# Mutating an antibody Fv against an Amphi-Trp domain-containing protein

The target was a bacterial Amphi-Trp domain-containing protein: MDLVKLEDKQTLSREDAAAHLRAIADELASGNDFRIERDGLRFVAKVPATVRLKVELEVEDDETELEIELTW

The starting Fv, numbered sequentially along each chain, was: VH: QVQLVQSGAEVKKPGSSVKVSCKASGYTFTDYDIHWVRQAPGQGLEWIGYIDPEDGETEYNQNFKDKATITADESTNTAYMELSSLRSEDTAFYFCARDLGVLQYWGQGTTVTVSS VL: DIQLTQSPSSLSASVGDRVTMSCKSSQSLYFEQMDVYFLAWYQQKPGKAPKLLIYWHDYLQSGVPSRFSGSGSGTDFTLTISSLQPEDIATYYCHQIRSPSTFGGGTKLEIK

Here is the predicted structure of the unmutated complex.
Amino acid sequence: MDLVKLEDKQTLSREDAAAHLRAIADELASGNDFRIERDGLRFVAKVPATVRLKVELEVEDDETELEIELTW
Amino acid sequence: QVQLVQSGAEVKKPGSSVKVSCKASGYTFTDYDIHWVRQAPGQGLEWIGYIDPEDGETEYNQNFKDKATITADESTNTAYMELSSLRSEDTAFYFCARDLGVLQYWGQGTTVTVSS
Amino acid sequence: DIQLTQSPSSLSASVGDRVTMSCKSSQSLYFEQMDVYFLAWYQQKPGKAPKLLIYWHDYLQSGVPSRFSGSGSGTDFTLTISSLQPEDIATYYCHQIRSPSTFGGGTKLEIK
Repeated sequence: MDLVKLEDKQTLSREDAAAHLRAIADELASGNDFRIERDGLRFVAKVPATVRLKVELEVEDDETELEIELTW
Repeated sequence: QVQLVQSGAEVKKPGSSVKVSCKASGYTFTDYDIHWVRQAPGQGLEWIGYIDPEDGETEYNQNFKDKATITADESTNTAYMELSSLRSEDTAFYFCARDLGVLQYWGQGTTVTVSS
Repeated sequence: DIQLTQSPSSLSASVGDRVTMSCKSSQSLYFEQMDVYFLAWYQQKPGKAPKLLIYWHDYLQSGVPSRFSGSGSGTDFTLTISSLQPEDIATYYCHQIRSPSTFGGGTKLEIK
């Protein structure tokens, strides 16, 4: 059972997607808390000094995916 | 706007079964667990169980394990709770509620009355 | 299994009073990954669904009057109404979500 699962799915211009990623990066760089608000609820994840980063590019006949994953 | 709309009141005879529905709207149904909660007349709240609509995973309060069956239908964004072998002590108000670490949104409730 | 014990079971107070009620958990509700206690408070009026007031022991739900607050530490939690209003007549439940999920027995609040 997932205790908390927050998903945000959007269709954006490339430039707006880049702005979203920069905002996420800025929050990670600013401290050890990562904050998300959903449905009026405030979520905080504690992020340690060291994280595992995965960047994966997958190319298929009908879809290309860039995946960015942080775990800790 | 998140809404959980439950089916209407039921009057049933002992020994029969009832299936209460909880139709969700305003969000992606498979992203959140749905819980069921009972309240007997004049009594407190009692947790029955939950379902994860994404994979059908369920868990039940031990007291309801042989009484309740919780299911979900992704195609209609609807969760169900079936109560079997009804007895008079199953008379209660039944709620569904959506889980995101807390039960934030609740259905309006369904009265199930069991009488001969 | 986690038991929640609420006290008092009923409570009578006057408009304007500061009201407190207690919820004690048989086990810690602390979730280290978020640094919160997974304890919520609900208000329920007769014939209505419960309404979320406080989540993760002391976060105020959007739209809930600021006279409501939650506090606590360890296994002991308190719901406070700083100045009781007539519309606060209700039964109040604490709740924890971890399986098997459990509710406290409730505190029924009445006006003197």

All structures and outcomes described here were computed, and none was measured in an experiment.

## The heavy-chain and light-chain loops

The first variant carried heavy-chain E57Q+L100V+Y105T and light-chain Y59K. Its parent, the starting Fv, could not be placed reliably on the target, so the old residues had no assignable contacts. The predicted effect on binding was negative. The variant had no dependable pose either, which left the loss unexplained, and it was dropped.

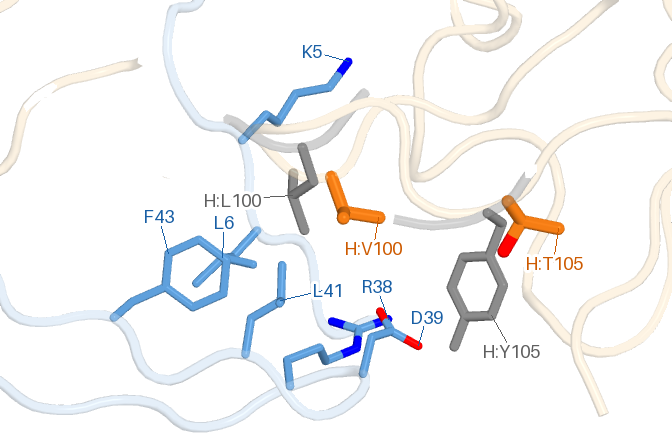
Heavy-chain L100V+Y105T near target Leu6, Asp39 and Leu41, with old side chains gray, new ones orange and target residues blue. Each close-up shows one of several predicted models, with close polar atoms joined by dashes; the text goes by what most predictions agree on, which may be fewer bonds.

Heavy-chain G101R and light-chain Y55L+W56D+Y59N were made on the same parent. Computationally, this variant bound unfavorably by comparison and was discarded. It gave up three aromatic side chains, but without a reliable pose no contact could account for the result.

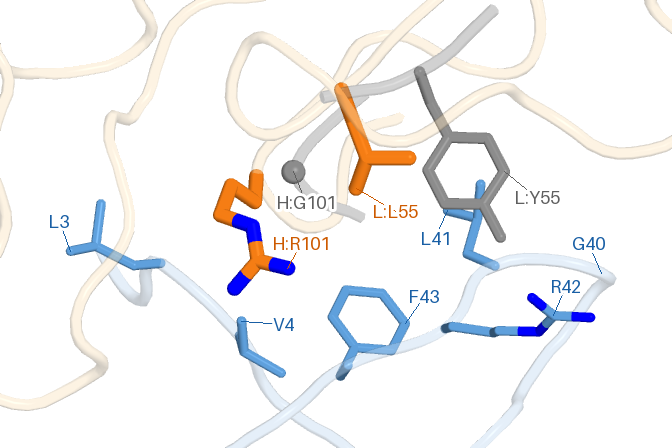
Heavy-chain G101R and light-chain Y55L near target Val4, Leu41 and Arg42.

When heavy-chain D33Y and light-chain S101V were introduced into the starting Fv, predicted binding improved, and this variant became the parent. A defined pose emerged: heavy-chain Tyr33 lay against target Met1 and Asp2, hydrogen-bonding to the latter's backbone and side chain, while light-chain Val101 only grazed Met1. Replacing a carboxylate near an acidic residue with a ring that can donate a hydrogen bond plausibly helped, though neither mutation was tested alone.

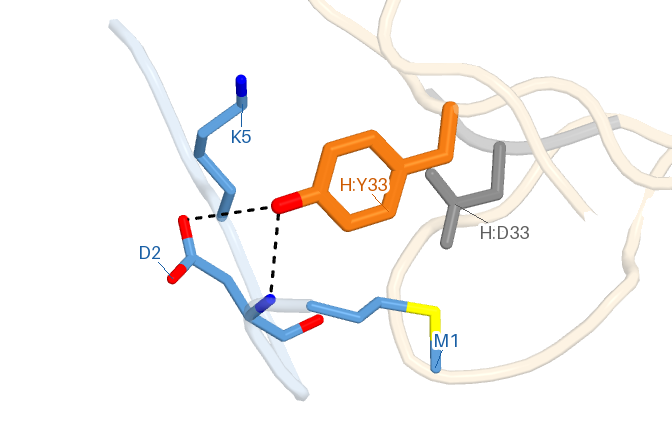
Heavy-chain D33Y beside target Met1, Asp2 and Lys5.

Next came heavy-chain Y105F with light-chain E32F+D35A+Y55R. Heavy-chain Tyr105 had brushed target Asp39. Light-chain Glu32 had grazed target Lys46, light-chain Asp35 had formed a salt bridge with it, and light-chain Tyr55 had rested on target Leu41 while hydrogen-bonding to the Arg42 backbone. The predicted effect was strongly negative, and the parent stayed. The pose became uncertain again, perhaps because the salt bridge was removed and a positive charge was placed near target Arg42.

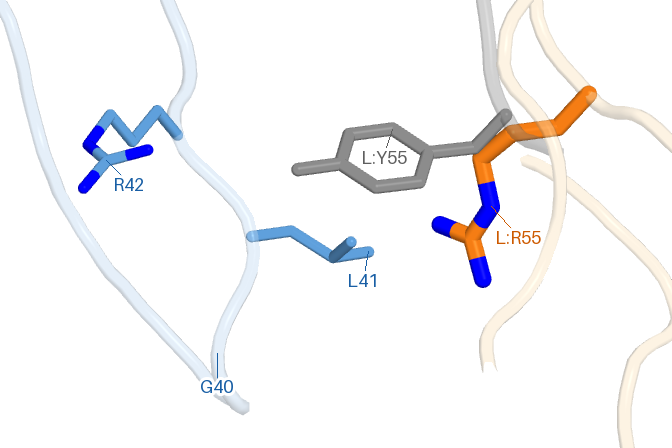
Light-chain Y55R beside target Gly40, Leu41 and Arg42.

## Around target Leu3 and Arg42

Light-chain F31L+F38M+I97K changed Phe31, which had contacted target Leu3, Phe38, which had contacted target Val4, and Ile97, which had scarcely reached target Met1 and Leu3. Computationally, the variant bound favorably compared with the parent and replaced it. All three new side chains packed against target Leu3. Light-chain Lys97 also met target Met1 and hydrogen-bonded to the backbone of Asp2 and Leu3, while light-chain Trp56 gained target Val4 and a bond to the Arg42 backbone. Lysine may suit this spot because it offers both a nonpolar stem and a hydrogen-bonding tip.

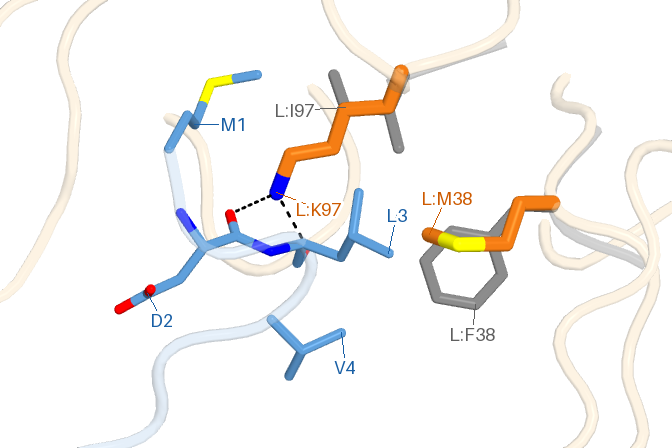
Light-chain I97K+F38M beside target Met1, Asp2, Leu3 and Val4.

Heavy-chain Y33D and light-chain Y59R+K97I reverted both residues bonded to target Asp2 and replaced a tyrosine lying against target Arg42. With these in the parent, predicted binding declined sharply. Heavy-chain Asp33 made no lasting contact, light-chain Ile97 hardly touched the target, and light-chain Arg59 bonded to the backbone of target Arg42 but sat near its positive charge. Lost hydrogen bonds and repulsion probably both contributed.

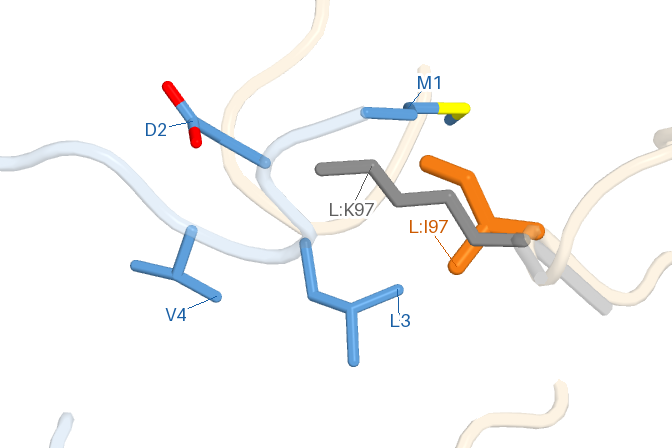
Light-chain K97I beside target Met1, Asp2 and Leu3.

Light-chain L31M+Y55T altered the leucine on target Leu3 and the tyrosine on target Leu41 and Arg42. The modelled effect on binding was negative. Light-chain Met31 kept its contact, but Thr55 only skimmed Leu41 and lost the backbone hydrogen bond, suggesting that threonine was too short.

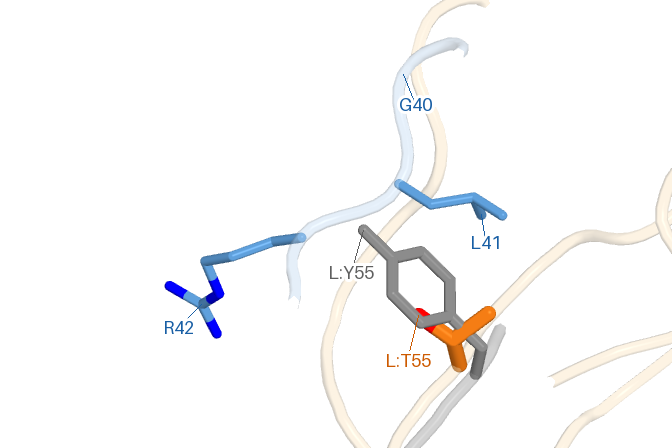
Light-chain Y55T beside target Gly40, Leu41 and Arg42.

Heavy-chain Y33D and light-chain M38F+Y59R+K97I changed three residues on the target's N-terminus and one on its Arg42. Computationally, this variant bound far less favorably than the parent. Light-chain Phe38 still reached target Leu3, but the hydrogen bonds from heavy-chain Tyr33 and light-chain Lys97 were gone. Restoring phenylalanine apparently could not offset the other three mutations.

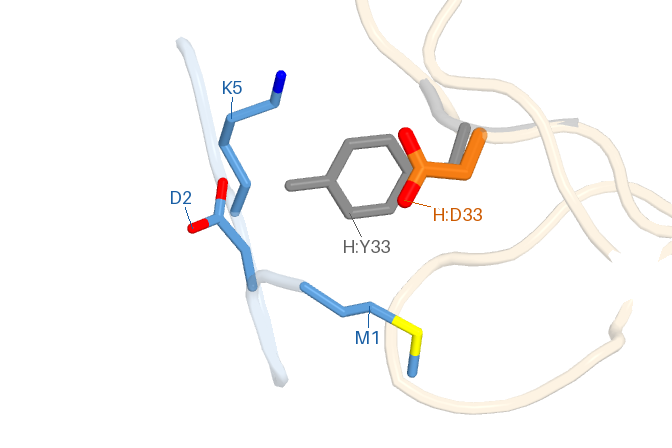
Heavy-chain Y33D beside target Met1, Asp2 and Lys5.

## The target's charged side chains and the Leu41–Phe43 surface

Heavy-chain D52Y+E59W came with light-chain Y55L. Heavy-chain Asp52 had formed a salt bridge with target Lys5, heavy-chain Glu59 had grazed target Met1, and light-chain Tyr55 had held target Leu41 and Arg42. When these mutations entered the parent, predicted binding declined. Heavy-chain Tyr52 hydrogen-bonded to target Lys5 and Glu7, heavy-chain Trp59 found no steady partner, and light-chain Leu55 kept only the packing. The new bonds may not have repaid the loss of two salt bridges to Lys5, since the one from heavy-chain Glu54 also disappeared.

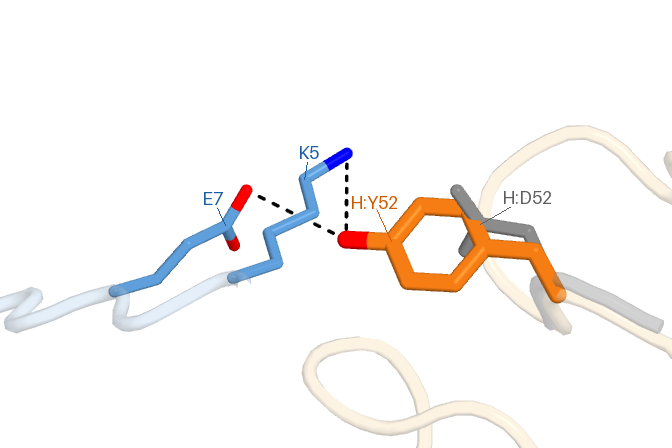
Heavy-chain D52Y beside target Lys5 and Glu7.

Heavy-chain T30K+Y32E+R98K was combined with light-chain W56F. In that order, the old residues had brushed target Glu7 and Lys9, hydrogen-bonded to Arg38 and Asp39, paired with Asp39, and covered Val4 and Phe43 while bonding to the Arg42 backbone. The predicted effect was neutral, and the parent was retained. Heavy-chain Lys98 preserved the salt bridge and light-chain Phe56 still met Phe43, which may have cushioned the change. Heavy-chain Lys30 and Glu32 both approached like charges, however, so the contacts did not fully explain the tolerance.

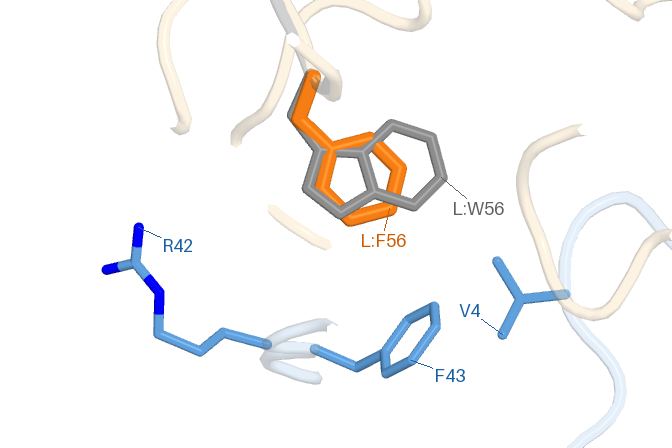
Light-chain W56F beside target Val4, Arg42 and Phe43.

Heavy-chain D31P+Y50W+G101M replaced an aspartate bridging to target Lys9 and Arg38, a tyrosine bonded to the target Met1 backbone, and a glycine just touching target Leu3 and Val4. Computationally, the variant bound much less favorably than the parent. Heavy-chain Met101 packed against target Val4, Leu41 and Phe43, but heavy-chain Leu100 lost Phe43. The proline and tryptophan also gave up their predecessors' polar bonds, losses that likely outweighed the added packing.

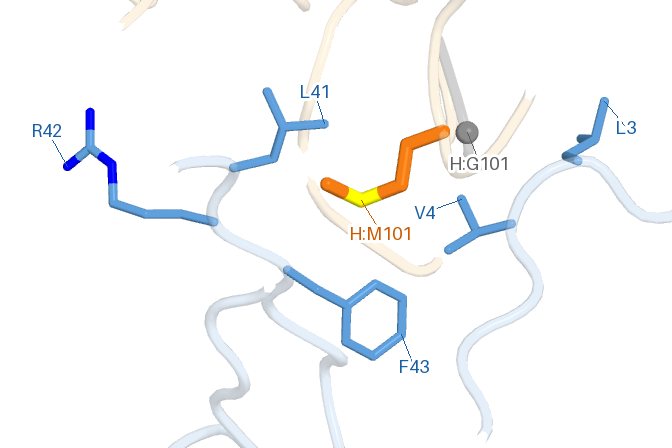
Heavy-chain G101M among target Val4, Leu41 and Phe43.

Heavy-chain Y33D and light-chain M38F+Y59E+K97I revisited the residues on the target's N-terminus and Arg42. When they were introduced, predicted binding declined. Heavy-chain Asp33 and light-chain Ile97 made only glancing contacts, while light-chain Glu59 formed a salt bridge with target Arg42. The otherwise identical variant with light-chain Arg59 had fallen further, suggesting that this position preferred a negative charge to a positive one.

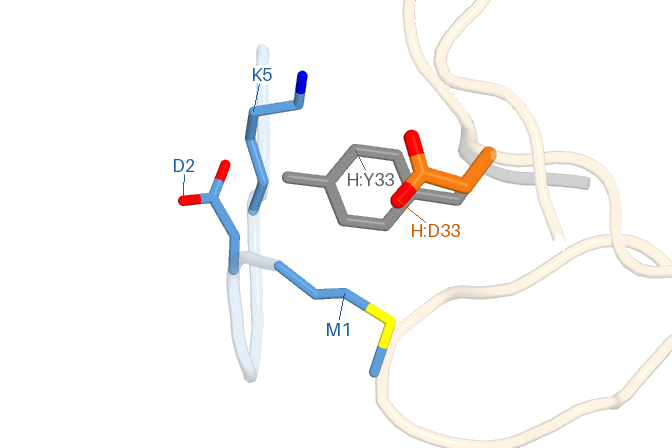
Heavy-chain Y33D with target Met1, Asp2 and Lys5.

Heavy-chain Y33N+G101Q placed amides where tyrosine had covered target Met1, Asp2 and Lys5 and glycine had skimmed target Leu3 and Val4. The predicted effect was strongly negative. No reliable pose remained, so the missing ring and crowding by glutamine were both possible causes.

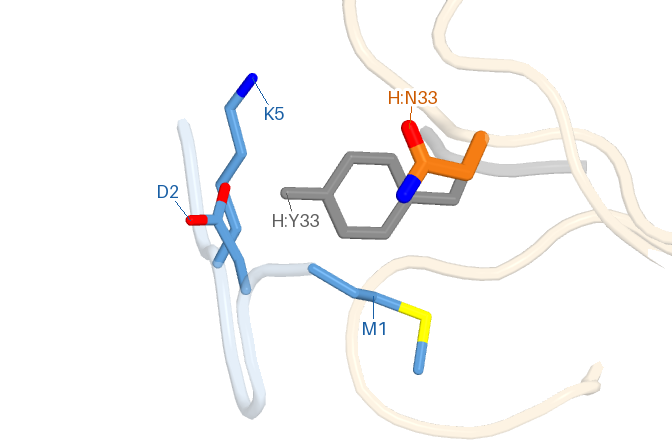
Heavy-chain Y33N beside target Met1, Asp2 and Lys5.

Heavy-chain D31W+Y32R+L100Y accompanied light-chain V101I. The first two positions had made polar contacts with target Lys9, Arg38 and Asp39, the leucine had nestled among target Leu6, Arg38, Leu41 and Phe43, and the valine had grazed target Met1. Computationally, the variant bound unfavorably compared with the parent. Heavy-chain Trp31 lay along target Glu7 to Lys9 and heavy-chain Tyr100 added hydrogen bonds, but heavy-chain Arg32 approached target Arg38. That repulsion and the lost salt bridges may have cost more than the new contacts supplied.

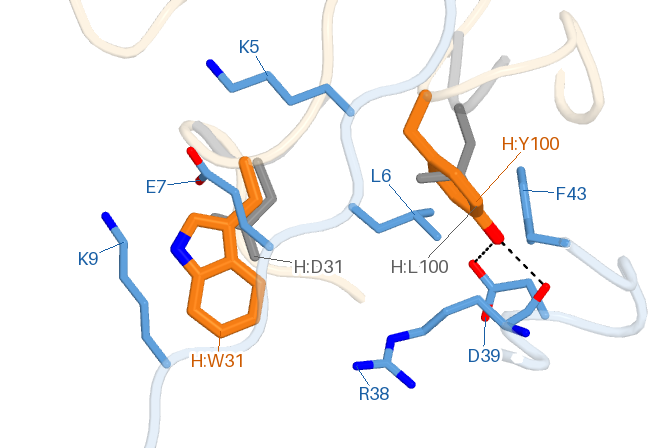
Heavy-chain L100Y+D31W near target Leu6, Glu7, Lys9 and Asp39.

Heavy-chain Y33D+L100Q+G101S and light-chain D35N changed residues touching the target's N-terminus, its Leu41–Phe43 surface and Lys46. With these in the parent, predicted binding declined steeply. The Fv could no longer be placed with confidence, plausibly because two large packing residues had given way to more polar ones at once.

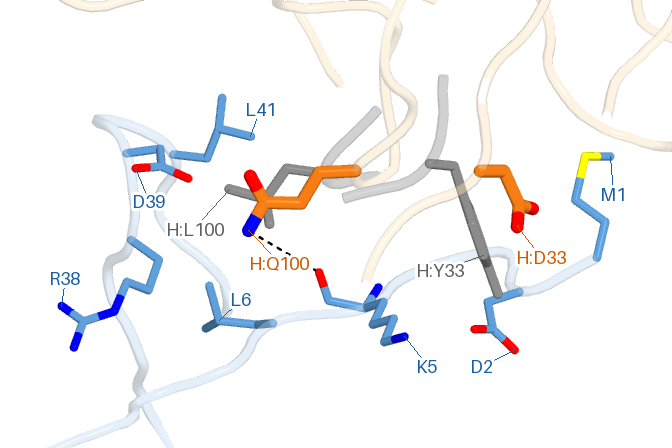
Heavy-chain L100Q+Y33D near target Met1, Asp2, Leu6 and Leu41.

Heavy-chain G101L and light-chain E32W+Y59S replaced the glycine near target Leu3 and Val4, the glutamate grazing target Lys46 and the tyrosine on target Arg42. The computed effect was negative, and the parent stayed. Light-chain Trp32 reached target Trp72, but light-chain Ser59 held nothing. Heavy-chain Leu101 covered target Val4, Leu41 and Phe43 while heavy-chain Leu100 lost Phe43, as had happened with methionine, suggesting that bulk here competed with its neighbor.

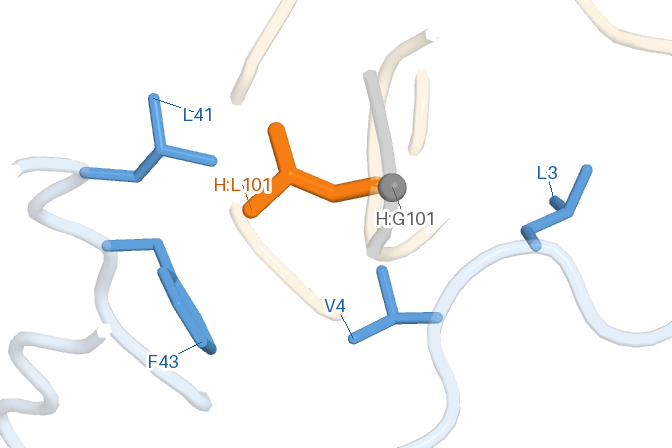
Heavy-chain G101L among target Leu3, Val4, Leu41 and Phe43.

## Around target Glu7 and Asp39

Heavy-chain D31S was paired with light-chain Y59D+P100G. The aspartate had bridged to target Lys9 and Arg38 while lying near acidic Glu7, the tyrosine had rested on target Arg42, and the proline had made no lasting contact. Computationally, this variant bound favorably and became the parent. Heavy-chain Ser31 hydrogen-bonded to Glu7, light-chain Asp59 formed a salt bridge with Arg42, and light-chain Gly100 stayed unengaged. Better charge matching was a likely reason, even though light-chain Lys97 lost its hold on target Met1 and Asp2.

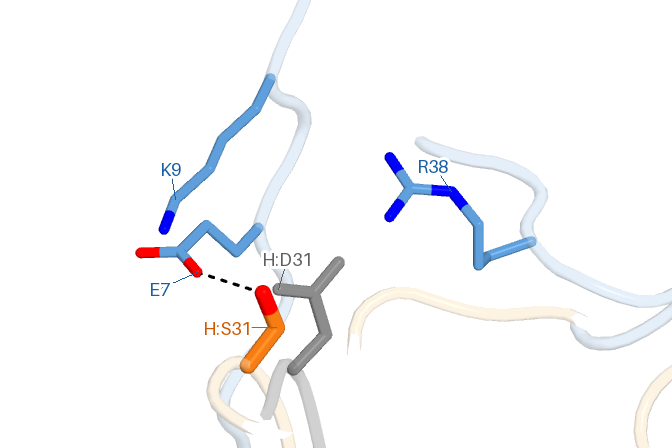
Heavy-chain D31S beside target Glu7, Lys9 and Arg38.

Heavy-chain D55N+Q104K+Y105N came with light-chain R98Y. In the heavy chain, Asp55 had lacked a steady partner, Gln104 had touched target Leu41 and bonded to the target Asp39 backbone, and Tyr105 had leaned on Asp39. Light-chain Arg98 had hardly reached target Leu3. When these mutations were introduced, predicted binding improved, and they were kept. Light-chain Tyr98 packed against Leu3, light-chain Lys97 regained target Met1, and heavy-chain Lys104 stayed on Leu41, while neither asparagine made steady contact. Fuller packing around the target's N-terminus may explain the gain.

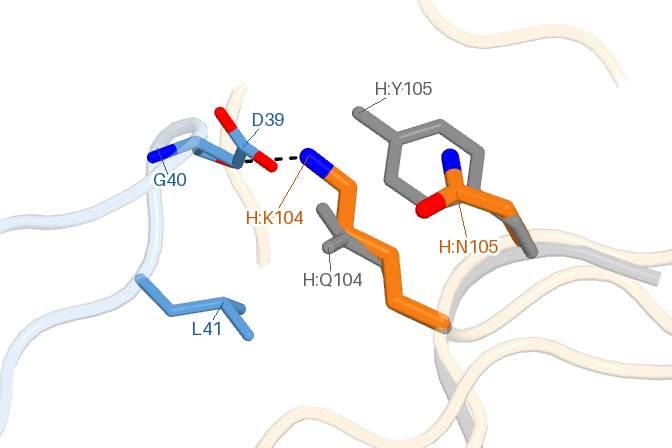
Heavy-chain Q104K+Y105N beside target Asp39, Gly40 and Leu41.

## The whole interface

That variant was the best overall, predicted to bind far better than the starting Fv, with an interface modelled at moderate confidence: VH: QVQLVQSGAEVKKPGSSVKVSCKASGYTFTSYYIHWVRQAPGQGLEWIGYIDPENGETEYNQNFKDKATITADESTNTAYMELSSLRSEDTAFYFCARDLGVLKNWGQGTTVTVSS VL: DIQLTQSPSSLSASVGDRVTMSCKSSQSLYLEQMDVYMLAWYQQKPGKAPKLLIYWHDDLQSGVPSRFSGSGSGTDFTLTISSLQPEDIATYYCHQKYSGVTFGGGTKLEIK

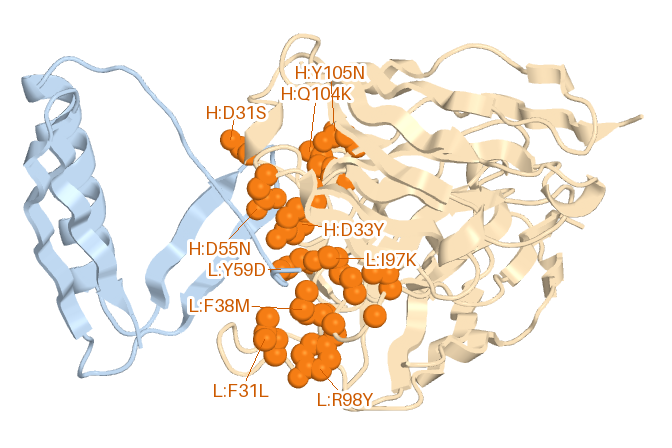
The final complex, with the target pale blue, the binder pale orange and side chains that differ from the start as orange spheres.

The predictions favored a binder that held both the target's N-terminal loop and its stretch from Arg38 to Lys46, although mutations came in groups and individual roles remain inferences. On the loop, they favored an aromatic hydrogen-bond donor at heavy-chain 33, a lysine reaching the backbone from light-chain 97, and nonpolar or aromatic side chains around target Leu3 at light-chain 31, 38 and 98. On the second stretch, they favored leucine at heavy-chain 100, tyrosine at light-chain 55 and an aromatic ring at light-chain 56.

The preferred charges complemented the target's: acids at heavy-chain 52 and 54 for target Lys5, a base at heavy-chain 98 for target Asp39, and an acid at light-chain 59 for target Arg42. A small, neutral serine suited the mixed charges facing heavy-chain 31. The predictions disfavored a positive charge beside target Arg42, along with every variant that enlarged heavy-chain Gly101 or replaced heavy-chain Tyr33, heavy-chain Leu100 or light-chain Tyr55, even when the new side chain touched more of the target.